# Antibody mutations at the surface of a YolD-like protein

The antibody Fv considered here covers a patch of strands, a helical segment and adjoining loops on a YolD-like family protein from Bacillaceae. The patch mixes aromatic rings with polar and charged side chains.

Target sequence: MIPNEKRKRIQLLISESMEFHFDLSFVYLQGDHIVHFIGTVHYWNEDSGEIRIVNSFNDVVRMKLVNLIAVYIIK

Starting antibody: VH: QITLKESGPTLVKPTQTLTLTCTVSGFSLTRYDIHWIRQPPGKALEWLGVIRAGGNTIYNAAFMSRLTITKDNSKNQVVLTMNNMDPVDTATYYCARQATGMMVLDYWGQGTLVTVSS VL: DIQMTQSPSSLSASVGDRVTITCKASQDVDHMLAWYQQKPGKAPKLLIYDASKRYTGVPDRFSGSGYGTDFTFTISSLQPEDIATYFCQQLESLPWTFGQGTKLEIK

Folding the sequences together gives this model.
Amino acid sequence: MIPNEKRKRIQLLISESMEFHFDLSFVYLQGDHIVHFIGTVHYWNEDSGEIRIVNSFNDVVRMKLVNLIAVYIIK
Amino acid sequence: QITLKESGPTLVKPTQTLTLTCTVSGFSLTRYDIHWIRQPPGKALEWLGVIRAGGNTIYNAAFMSRLTITKDNSKNQVVLTMNNMDPVDTATYYCARQATGMMVLDYWGQGTLVTVSS
Amino acid sequence: DIQMTQSPSSLSASVGDRVTITCKASQDVDHMLAWYQQKPGKAPKLLIYDASKRYTGVPDRFSGSGYGTDFTFTISSLQPEDIATYFCQQLESLPWTFGQGTKLEIK
């Protein structure tokens, strides 16, 4: 139940970031490394679980939701 | 009802500056990226640039020396400015909205034909 | 820049025919491809996104497929109202680029 509630909360944050264009702090796995990226979600493919996140410098990160460890609201 | 409408001059002389305004309705510019695209007669569409919901811009390198995109969120207006117009810049100019969470332009303006000639 | 090559440039078909249009990208664009319908003097209308997903309200006779560099758009049973120009767009990388279009006519 706790993993399912966390997943639902993360998906809600992603949806709100897409809709309202605010930054989220992402912690995710890239290979064996834990990576941190701050940005707004611009793309979510629900079939593949891919999201694309863009920061204020237009850098883009692509990740799968299965590799996502945590998401936080900035401010 | 979601709408975008381009407005501005339809005839511009070579070397002059083009200013086009995209007026939007049914959504907020604080929530959506707005793209500018043009179509020269008989040719493929060309992407010019984008102003993101947060206000940052990205321009096609082929145009970036002459192109400025700005917006006024409270007036629902996005403004394209293109300097030093040339007859090859004759085209129909569109503004278009990027769909939330998708890589696609879901609503387009009807377009405005800009003719550049003496 | 990623070039999009569309074929054919024009096409004439009868009502009820299956129509197929292709787009080829000069570089891998993954699933990031859209198809649009444009009638003369009108705004482009989104039909297909993510290569194969129909946009809301689009009739199911319109479909798309493909991945990477080779993409196909199909109208399963051509209707009289489908007379238009159709074009693809890659949205993998900026600048976004478009196919030159396919003008579709009814015999």
């Amino acid at each position: 139940m706790i993993p399912n509630e966390k997943r639902k909360r993360i998906q809600l944050l992603i949806s709100e970031s897409m809709e309202f264009h605010f930054d989220l702090s992402f912690v995710y796995l890239q290979g064996d490394h834990i990576v941190h990226f701050i940005g707004t979600v611009h793309y979510w493919n629900e079939d593949s679980g891919e999201i694309r996140i863009v920061n204020s410098f237009n850098d883009v990160v692509r990740m799968k939701l299965v590799n996502l460890i945590a998401v936080y609201i900035i401010k | 009802q979601i709408t975008l409408k381009e407005s501005g001059p339809t005839l511009v002389k070579p070397t002059q500056t083009l200013t086009l305004t995209c007026t939007v309705s049914g959504f907020s510019l604080t929530r959506y990226d707005i793209h500018w695209i043009r179509q020269p007669p008989g040719k493929a569409l060309e992407w010019l640039g984008v102003i993101r919901a947060g206000g940052n811009t990205i321009y096609n390198a082929a145009f970036m020396s002459r192109l400025t995109i700005t917006k006024d969120n409270s007036k629902n207006q996005v403004v394209l400015t293109m300097n030093n117009m040339d007859p090859v810049d004759t085209a129909t100019y569109y503004c278009a909205r990027q769909a939330t969470g998708m890589m696609v332009l879901d609503y387009w303006g009807q377009g405005t034909l800009v003719t550049v000639s003496s | 820049d990623i070039q999009m090559t569309q074929s054919p440039s024009s096409l004439s078909a009868s009502v009820g025919d299956r129509v197929t249009i292709t787009c080829k990208a000069s570089q891998d664009v993954d699933h990031m491809l859209a198809w649009y319908q444009q009638k003369p003097g009108k705004a482009p209308k989104l039909l297909i996104y993510d290569a194969s997903k129909r946009y809301t309200g689009v009739p199911d006779r319109f479909s798309g497929s493909g991945y990477g560099t080779d993409f196909t758009f199909t109208i399963s049973s051509l209707q009289p109202e489908d007379i238009a120009t159709y074009f693809c767009q890659q949205l993998e990388s900026l600048p976004w680029t478009f196919g030159q279009g396919t003008k579709l006519e009814i015999k």

All structures and binding changes below are computed predictions, not observations. Antibody residues carry the label VH or VL, and numbering runs sequentially along each chain.

## VH R52L and VH I58F

VH R52 lies against target H42 and hydrogen-bonds to it and to target N58, which VH I58 also touches. This design is predicted to perform far worse than the starting antibody, our first parent sequence. No reliable binding pose emerges. Leucine cannot make arginine's hydrogen bonds, which may contribute.

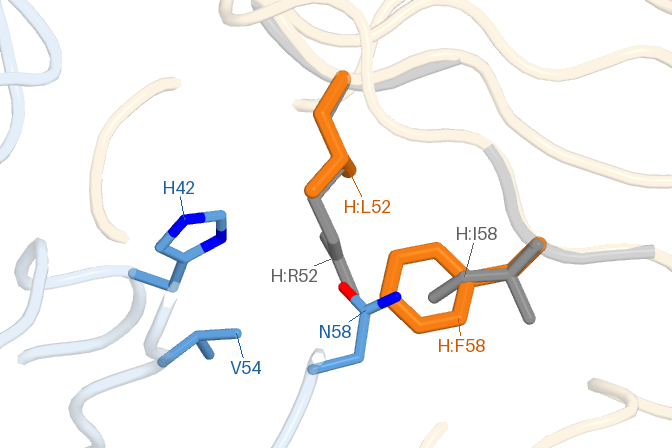
VH R52L and I58F are overlaid on the parent pose, with old side chains gray, new ones orange, and target H42, V54 and N58 blue. Dashes in these pictures mark polar contacts in a single prediction; a bond that most other predictions lack is treated as absent in the text.

## VH D33S and VH I58T

VH D33 grazes target H21 and H42, while VH I58 rests on target N58. There is reason to expect that the pair makes binding much weaker. The antibody cannot be placed confidently, and either lost charge or reduced packing could be responsible.

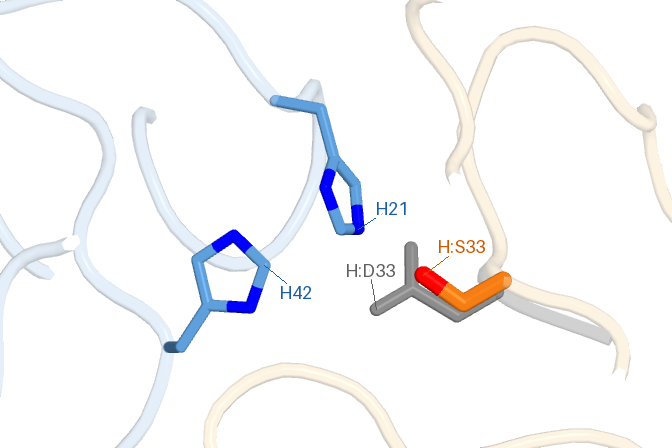
VH D33S is overlaid on the parent pose beside target H21 and H42.

## VH A53H and VH M102F

VH A53 sits against target H21, and VH M102 brushes target H42 and Y43. When you put rings at both positions, predicted affinity falls sharply. The pose is uncertain, perhaps because one or both rings lack room.

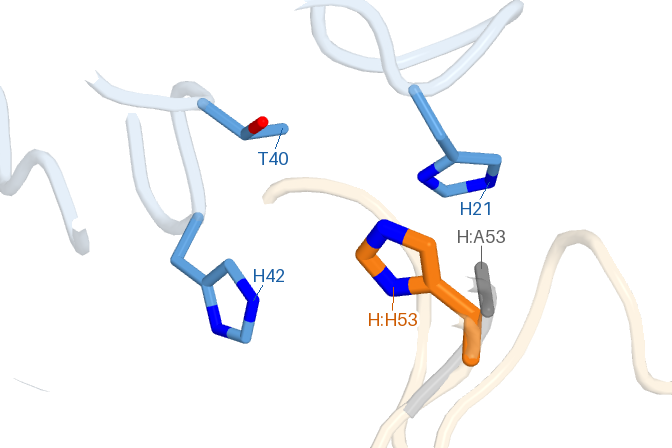
VH A53H appears with target H21, T40 and H42.

## VH R52T and VL E92W

VH R52 bonds to target H42 and N58, and VL E92 forms salt bridges with target R52 and R62. This design is expected to perform far worse than the parent sequence. No dependable complex results, plausibly because both mutations remove charged groups that had partners.

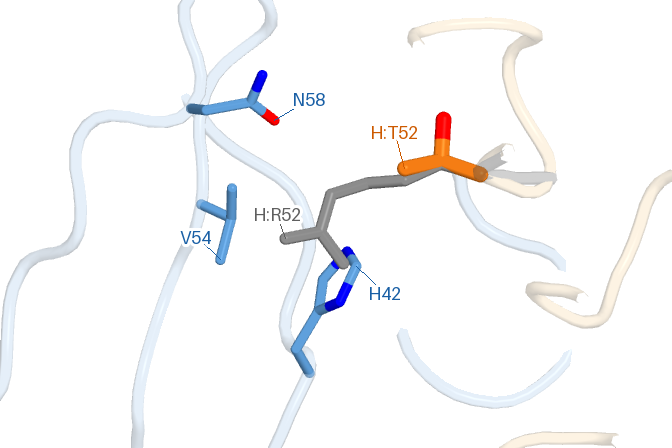
VH R52T is overlaid on the parent pose near target H42, V54 and N58.

## VH G101S and VL M32L

VH G101 pairs backbone to backbone with target W44, and VL M32 lies against target Y43 and R52. We can expect these mutations to weaken binding greatly. The geometry is unresolved. Serine may disturb the backbone hydrogen bond, or branched leucine may fit less well than flexible methionine.

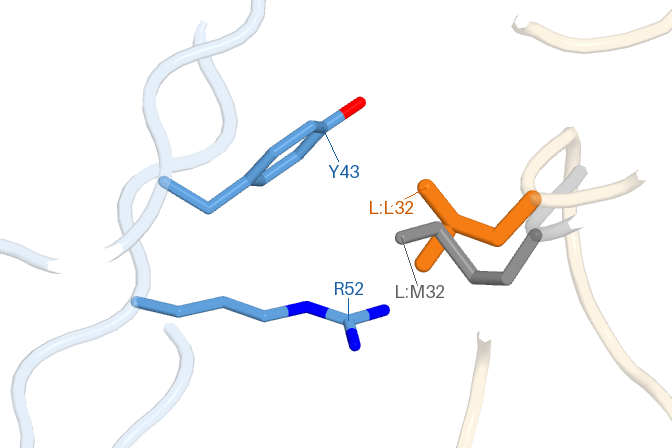
VL M32L appears with target Y43 and R52.

## VH A99G and VH G101S

VH A99 has no lasting target contact, whereas VH G101 bonds to target W44. When you mutate both, modelled affinity drops steeply, and no trustworthy pose remains. Both designs containing VH G101S fare badly, suggesting that the loop needs glycine's small size or backbone freedom, although neither isolates it.

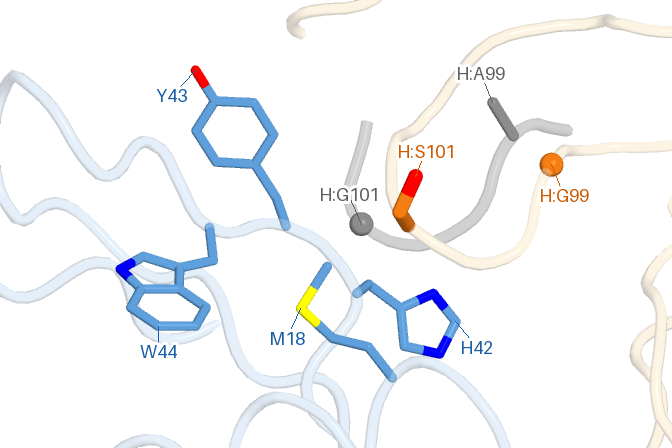
VH A99G and G101S appear with target M18, H42, Y43 and W44.

## VH I58L

VH I58 rests on target N58. The leucine variant is predicted to perform on par with the parent sequence, which stays unchanged. Leucine keeps the contact, as seems reasonable for an isomer, and the VH T57 backbone gains a hydrogen bond to target N58 without evident benefit.

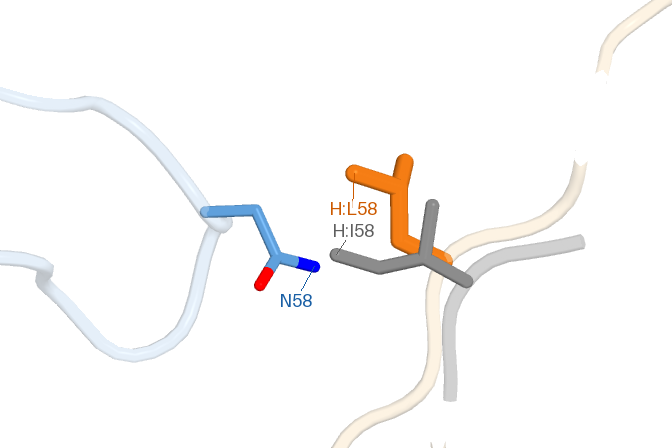
VH I58L appears beside target N58.

## VH Y32T and VL D50Y

VH Y32 skims target H21, while VL D50 presses against target Y43 and hydrogen-bonds to it. There is reason to expect much weaker binding from this pair. No convincing pose is found; bulky tyrosine may be unable to meet target Y43 as aspartate does.

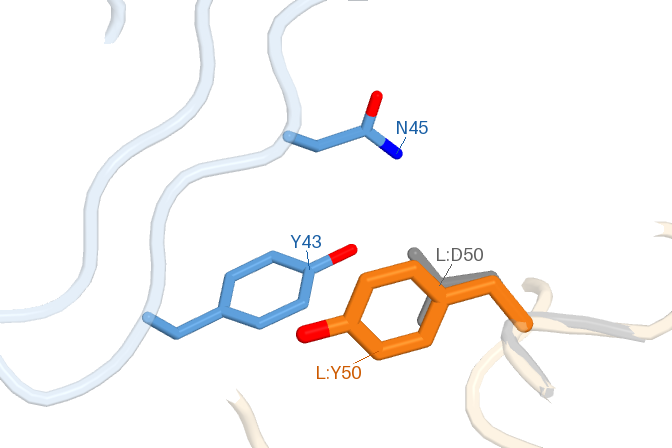
VL D50Y is overlaid on the parent pose near target Y43 and N45.

## VH G54K

VH G54, in CDR-H2, makes no consistent contact with the target. When you put lysine here, predicted affinity rises, and this design becomes the parent sequence. The lysine reaches three target residues, lying along H21, forming a salt bridge with D23 and hydrogen-bonding to T40. Its long hydrocarbon stem and positive tip probably suit this combination of a ring and nearby oxygens.

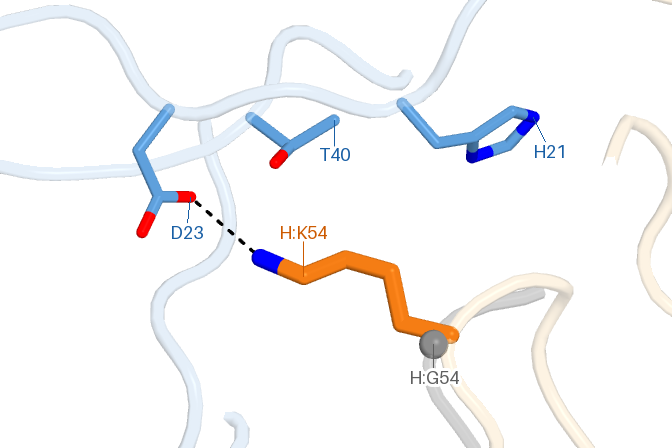
VH G54K appears with target H21, D23 and T40.

## VH R52Y and VH T100P

VH R52 bonds to target H42 and N58, and VH T100 leans on target M18. This design is predicted to perform far worse than the parent sequence. Tyrosine still meets target H42 but loses both hydrogen bonds, and proline hardly reaches target M18. These losses apparently outweigh a new bond from the VH T57 backbone to target N58.

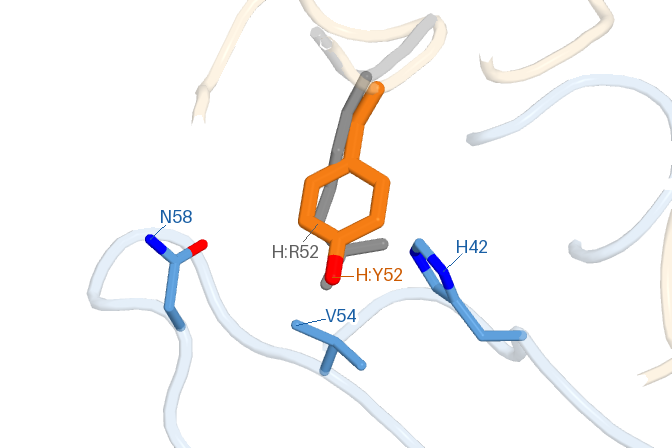
VH R52Y appears with target H42, V54 and N58.

## VH R52Y and VL Y55H

The same arginine, bonded to target H42 and N58, now changes alongside VL Y55, which has no regular target contact. We can expect weaker binding. Tyrosine again keeps only the packing, and VL D50 loses target Y43 while VL D30 loses its salt bridge to target R62. New backbone bonds from VH T57 and VL E92 seem insufficient compensation.

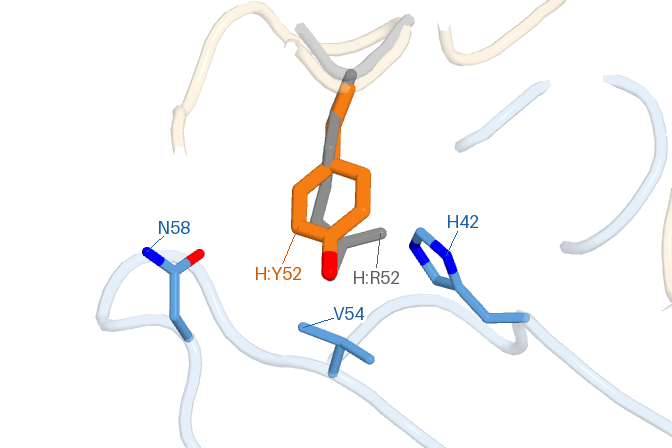
VH R52Y is drawn near target H42, V54 and N58.

## VH Y32H and VH I58L

VH Y32 lightly touches target H21, and VH I58 rests on target N58. When you introduce both mutations, computed affinity rises, so both join the parent sequence. Their own contacts are unchanged, but VH D33 replaces VH R52 as hydrogen-bond partner to target H42, and VH N56 gains packing and a hydrogen bond at target S56. The benefit may therefore be indirect. Leucine alone is neutral in the starting antibody, but that does not establish histidine as the cause here.

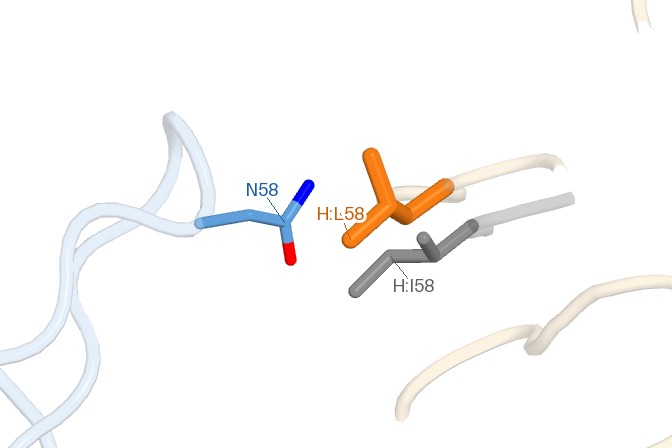
VH I58L is drawn with target N58.

## VL M32V

VL M32 lies against target Y43 and R52. The valine variant is predicted to perform worse than the parent sequence. Valine loses target Y43 and only grazes target R52, so this single mutation suggests that methionine's reach matters.

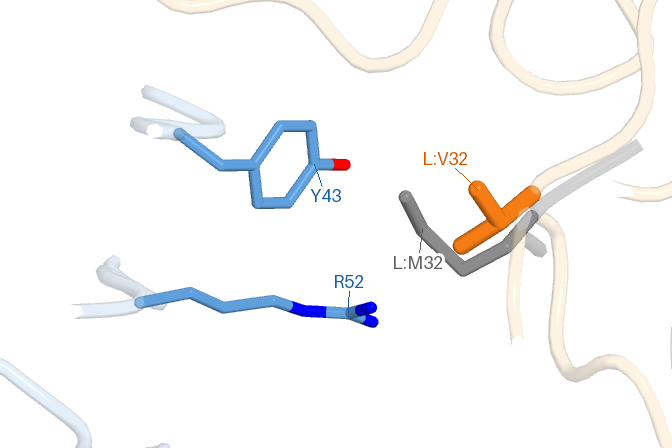
VL M32V appears with target Y43 and R52.

## VH R31N and VH M102W

VH R31 forms a salt bridge with target E19, rests on F20 and bonds through its backbone to H21. VH M102 brushes target H42 and Y43. There is reason to expect that these mutations make binding far weaker. Without a reliable pose, lost charge pairing and crowding by tryptophan both remain possible causes.

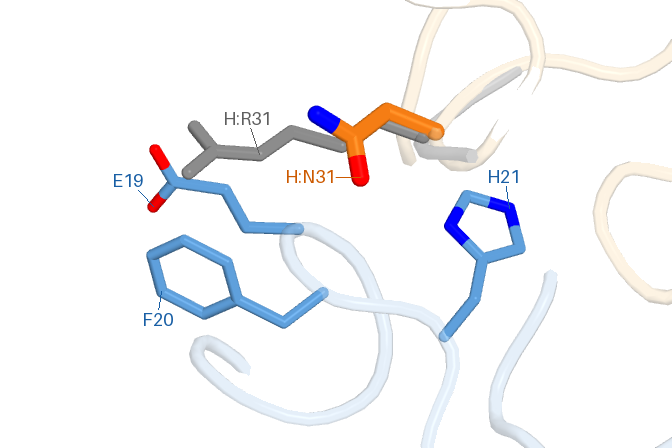
VH R31N appears with target E19, F20 and H21.

## VH L58F and VH Q98E

VH L58 contacts target N58, and VH Q98 just reaches target H42. When you make both changes, predicted affinity rises, and the parent sequence takes on both. Each new residue keeps its predecessor's contact, and VH M103 gains packing against target H42. However, VH N56 and T57 lose their bonds to target N58, and VH N56 its packing on target S56. This exchange does not clearly explain the gain.

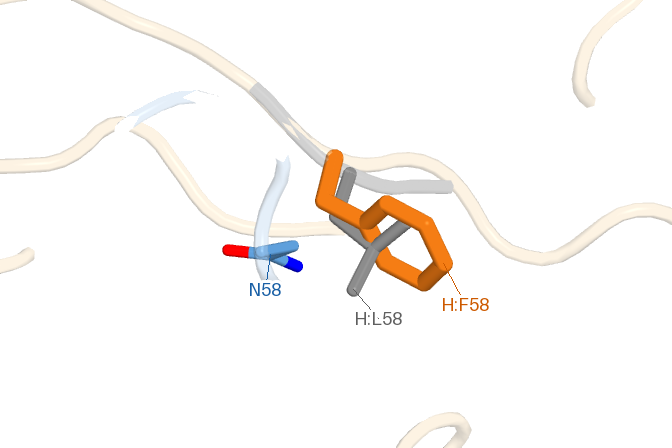
VH L58F appears beside target N58.

## VH D33S and VH R52I

VH D33 now hydrogen-bonds to target H42, while VH R52 lies against that ring and bonds to target N58. This design is expected to perform far worse than the parent sequence. Its placement is uncertain, possibly because two neighboring polar contacts are disrupted together.

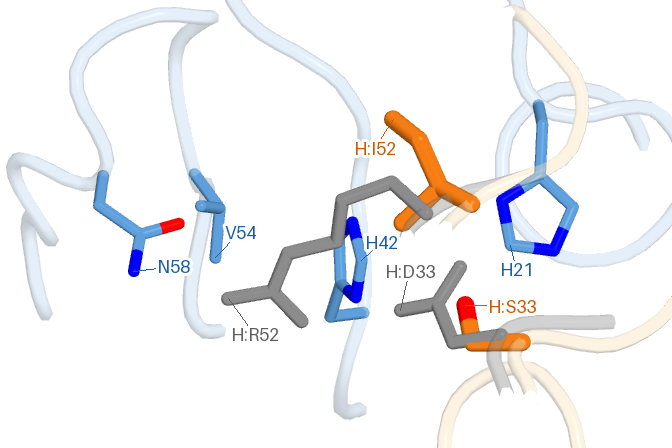
VH D33S and R52I are overlaid on the parent pose near target H21, H42, V54 and N58.

## VH A53L and VL M32D

VH A53 touches target H21, and VL M32 spans target Y43 and R52. We can expect this pair to weaken binding severely, and no credible pose emerges. Leucine may be too large, while aspartate may be too short and polar despite the nearby arginine.

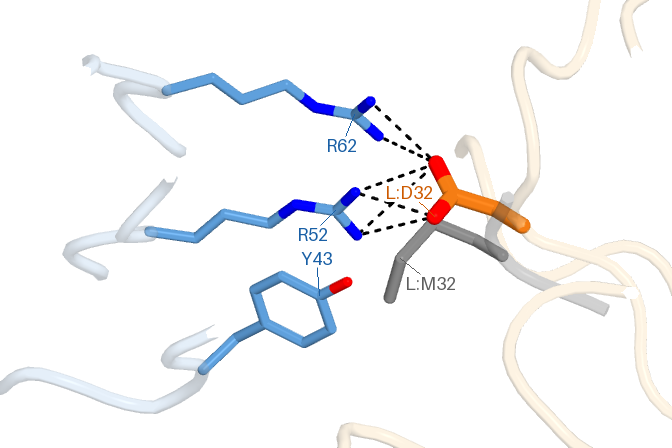
VL M32D appears with target Y43, R52 and R62.

## VH H32Y and VH R52Y

VH H32 skims target H21, and VH R52 contacts target H42 and N58. When you put tyrosine at both positions, modelled affinity falls sharply. The contacts with both target histidines persist, but the hydrogen bond to target N58 disappears, as does that from VH N56 to target S56. These polar losses may contribute.

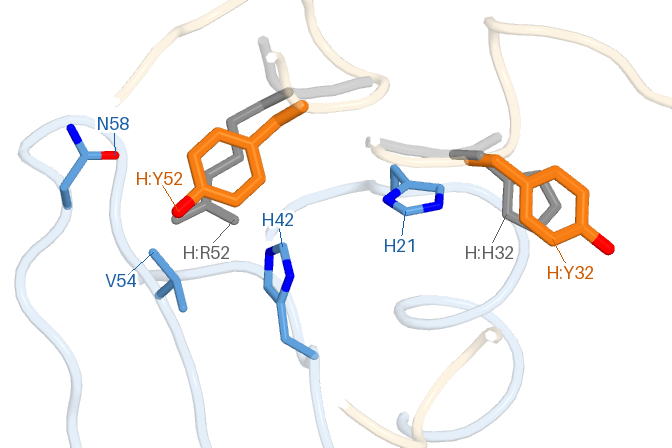
VH H32Y and R52Y appear with target H21, H42, V54 and N58.

## The resulting antibody and what the target favors

The best design carries VH Y32H, G54K, I58F and Q98E. It is predicted to bind far better than the starting antibody, with a confidently modelled interface.

Final sequence: VH: QITLKESGPTLVKPTQTLTLTCTVSGFSLTRHDIHWIRQPPGKALEWLGVIRAKGNTFYNAAFMSRLTITKDNSKNQVVLTMNNMDPVDTATYYCAREATGMMVLDYWGQGTLVTVSS VL: DIQMTQSPSSLSASVGDRVTITCKASQDVDHMLAWYQQKPGKAPKLLIYDASKRYTGVPDRFSGSGYGTDFTFTISSLQPEDIATYFCQQLESLPWTFGQGTKLEIK

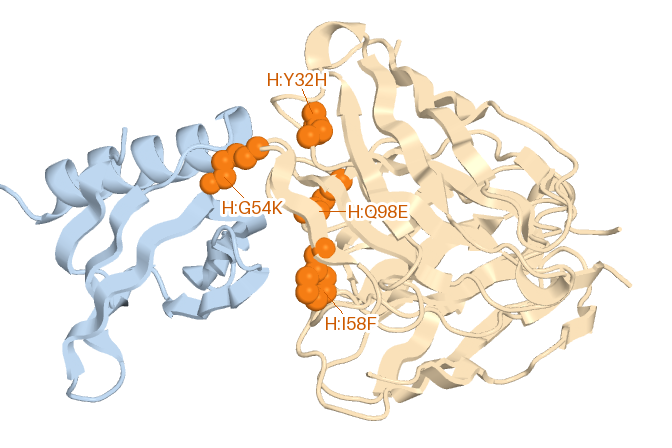
The whole complex shows the target in pale blue, the antibody in pale orange and the mutated side chains as orange spheres.

The predictions favor long, positive side chains at VH 31, 52 and 54, facing target E19, H42 with N58, and D23 respectively. Lysine at VH 54 has the most direct support. Every replacement of VH R52 fares worse, though always alongside another mutation. The favored interface also keeps acidic residues at VH 33 for target H42, VL 50 for target Y43, and VL 30 and 92 for target R52 and R62.

For packing, the predictions prefer a long, flexible methionine at VL 32 and accept isoleucine, leucine or phenylalanine at VH 58. They argue against shortening VL M32 and, on the weaker evidence of paired mutations, against replacing VH G101, adding bulk at VH 53 or 102, or removing established salt bridges.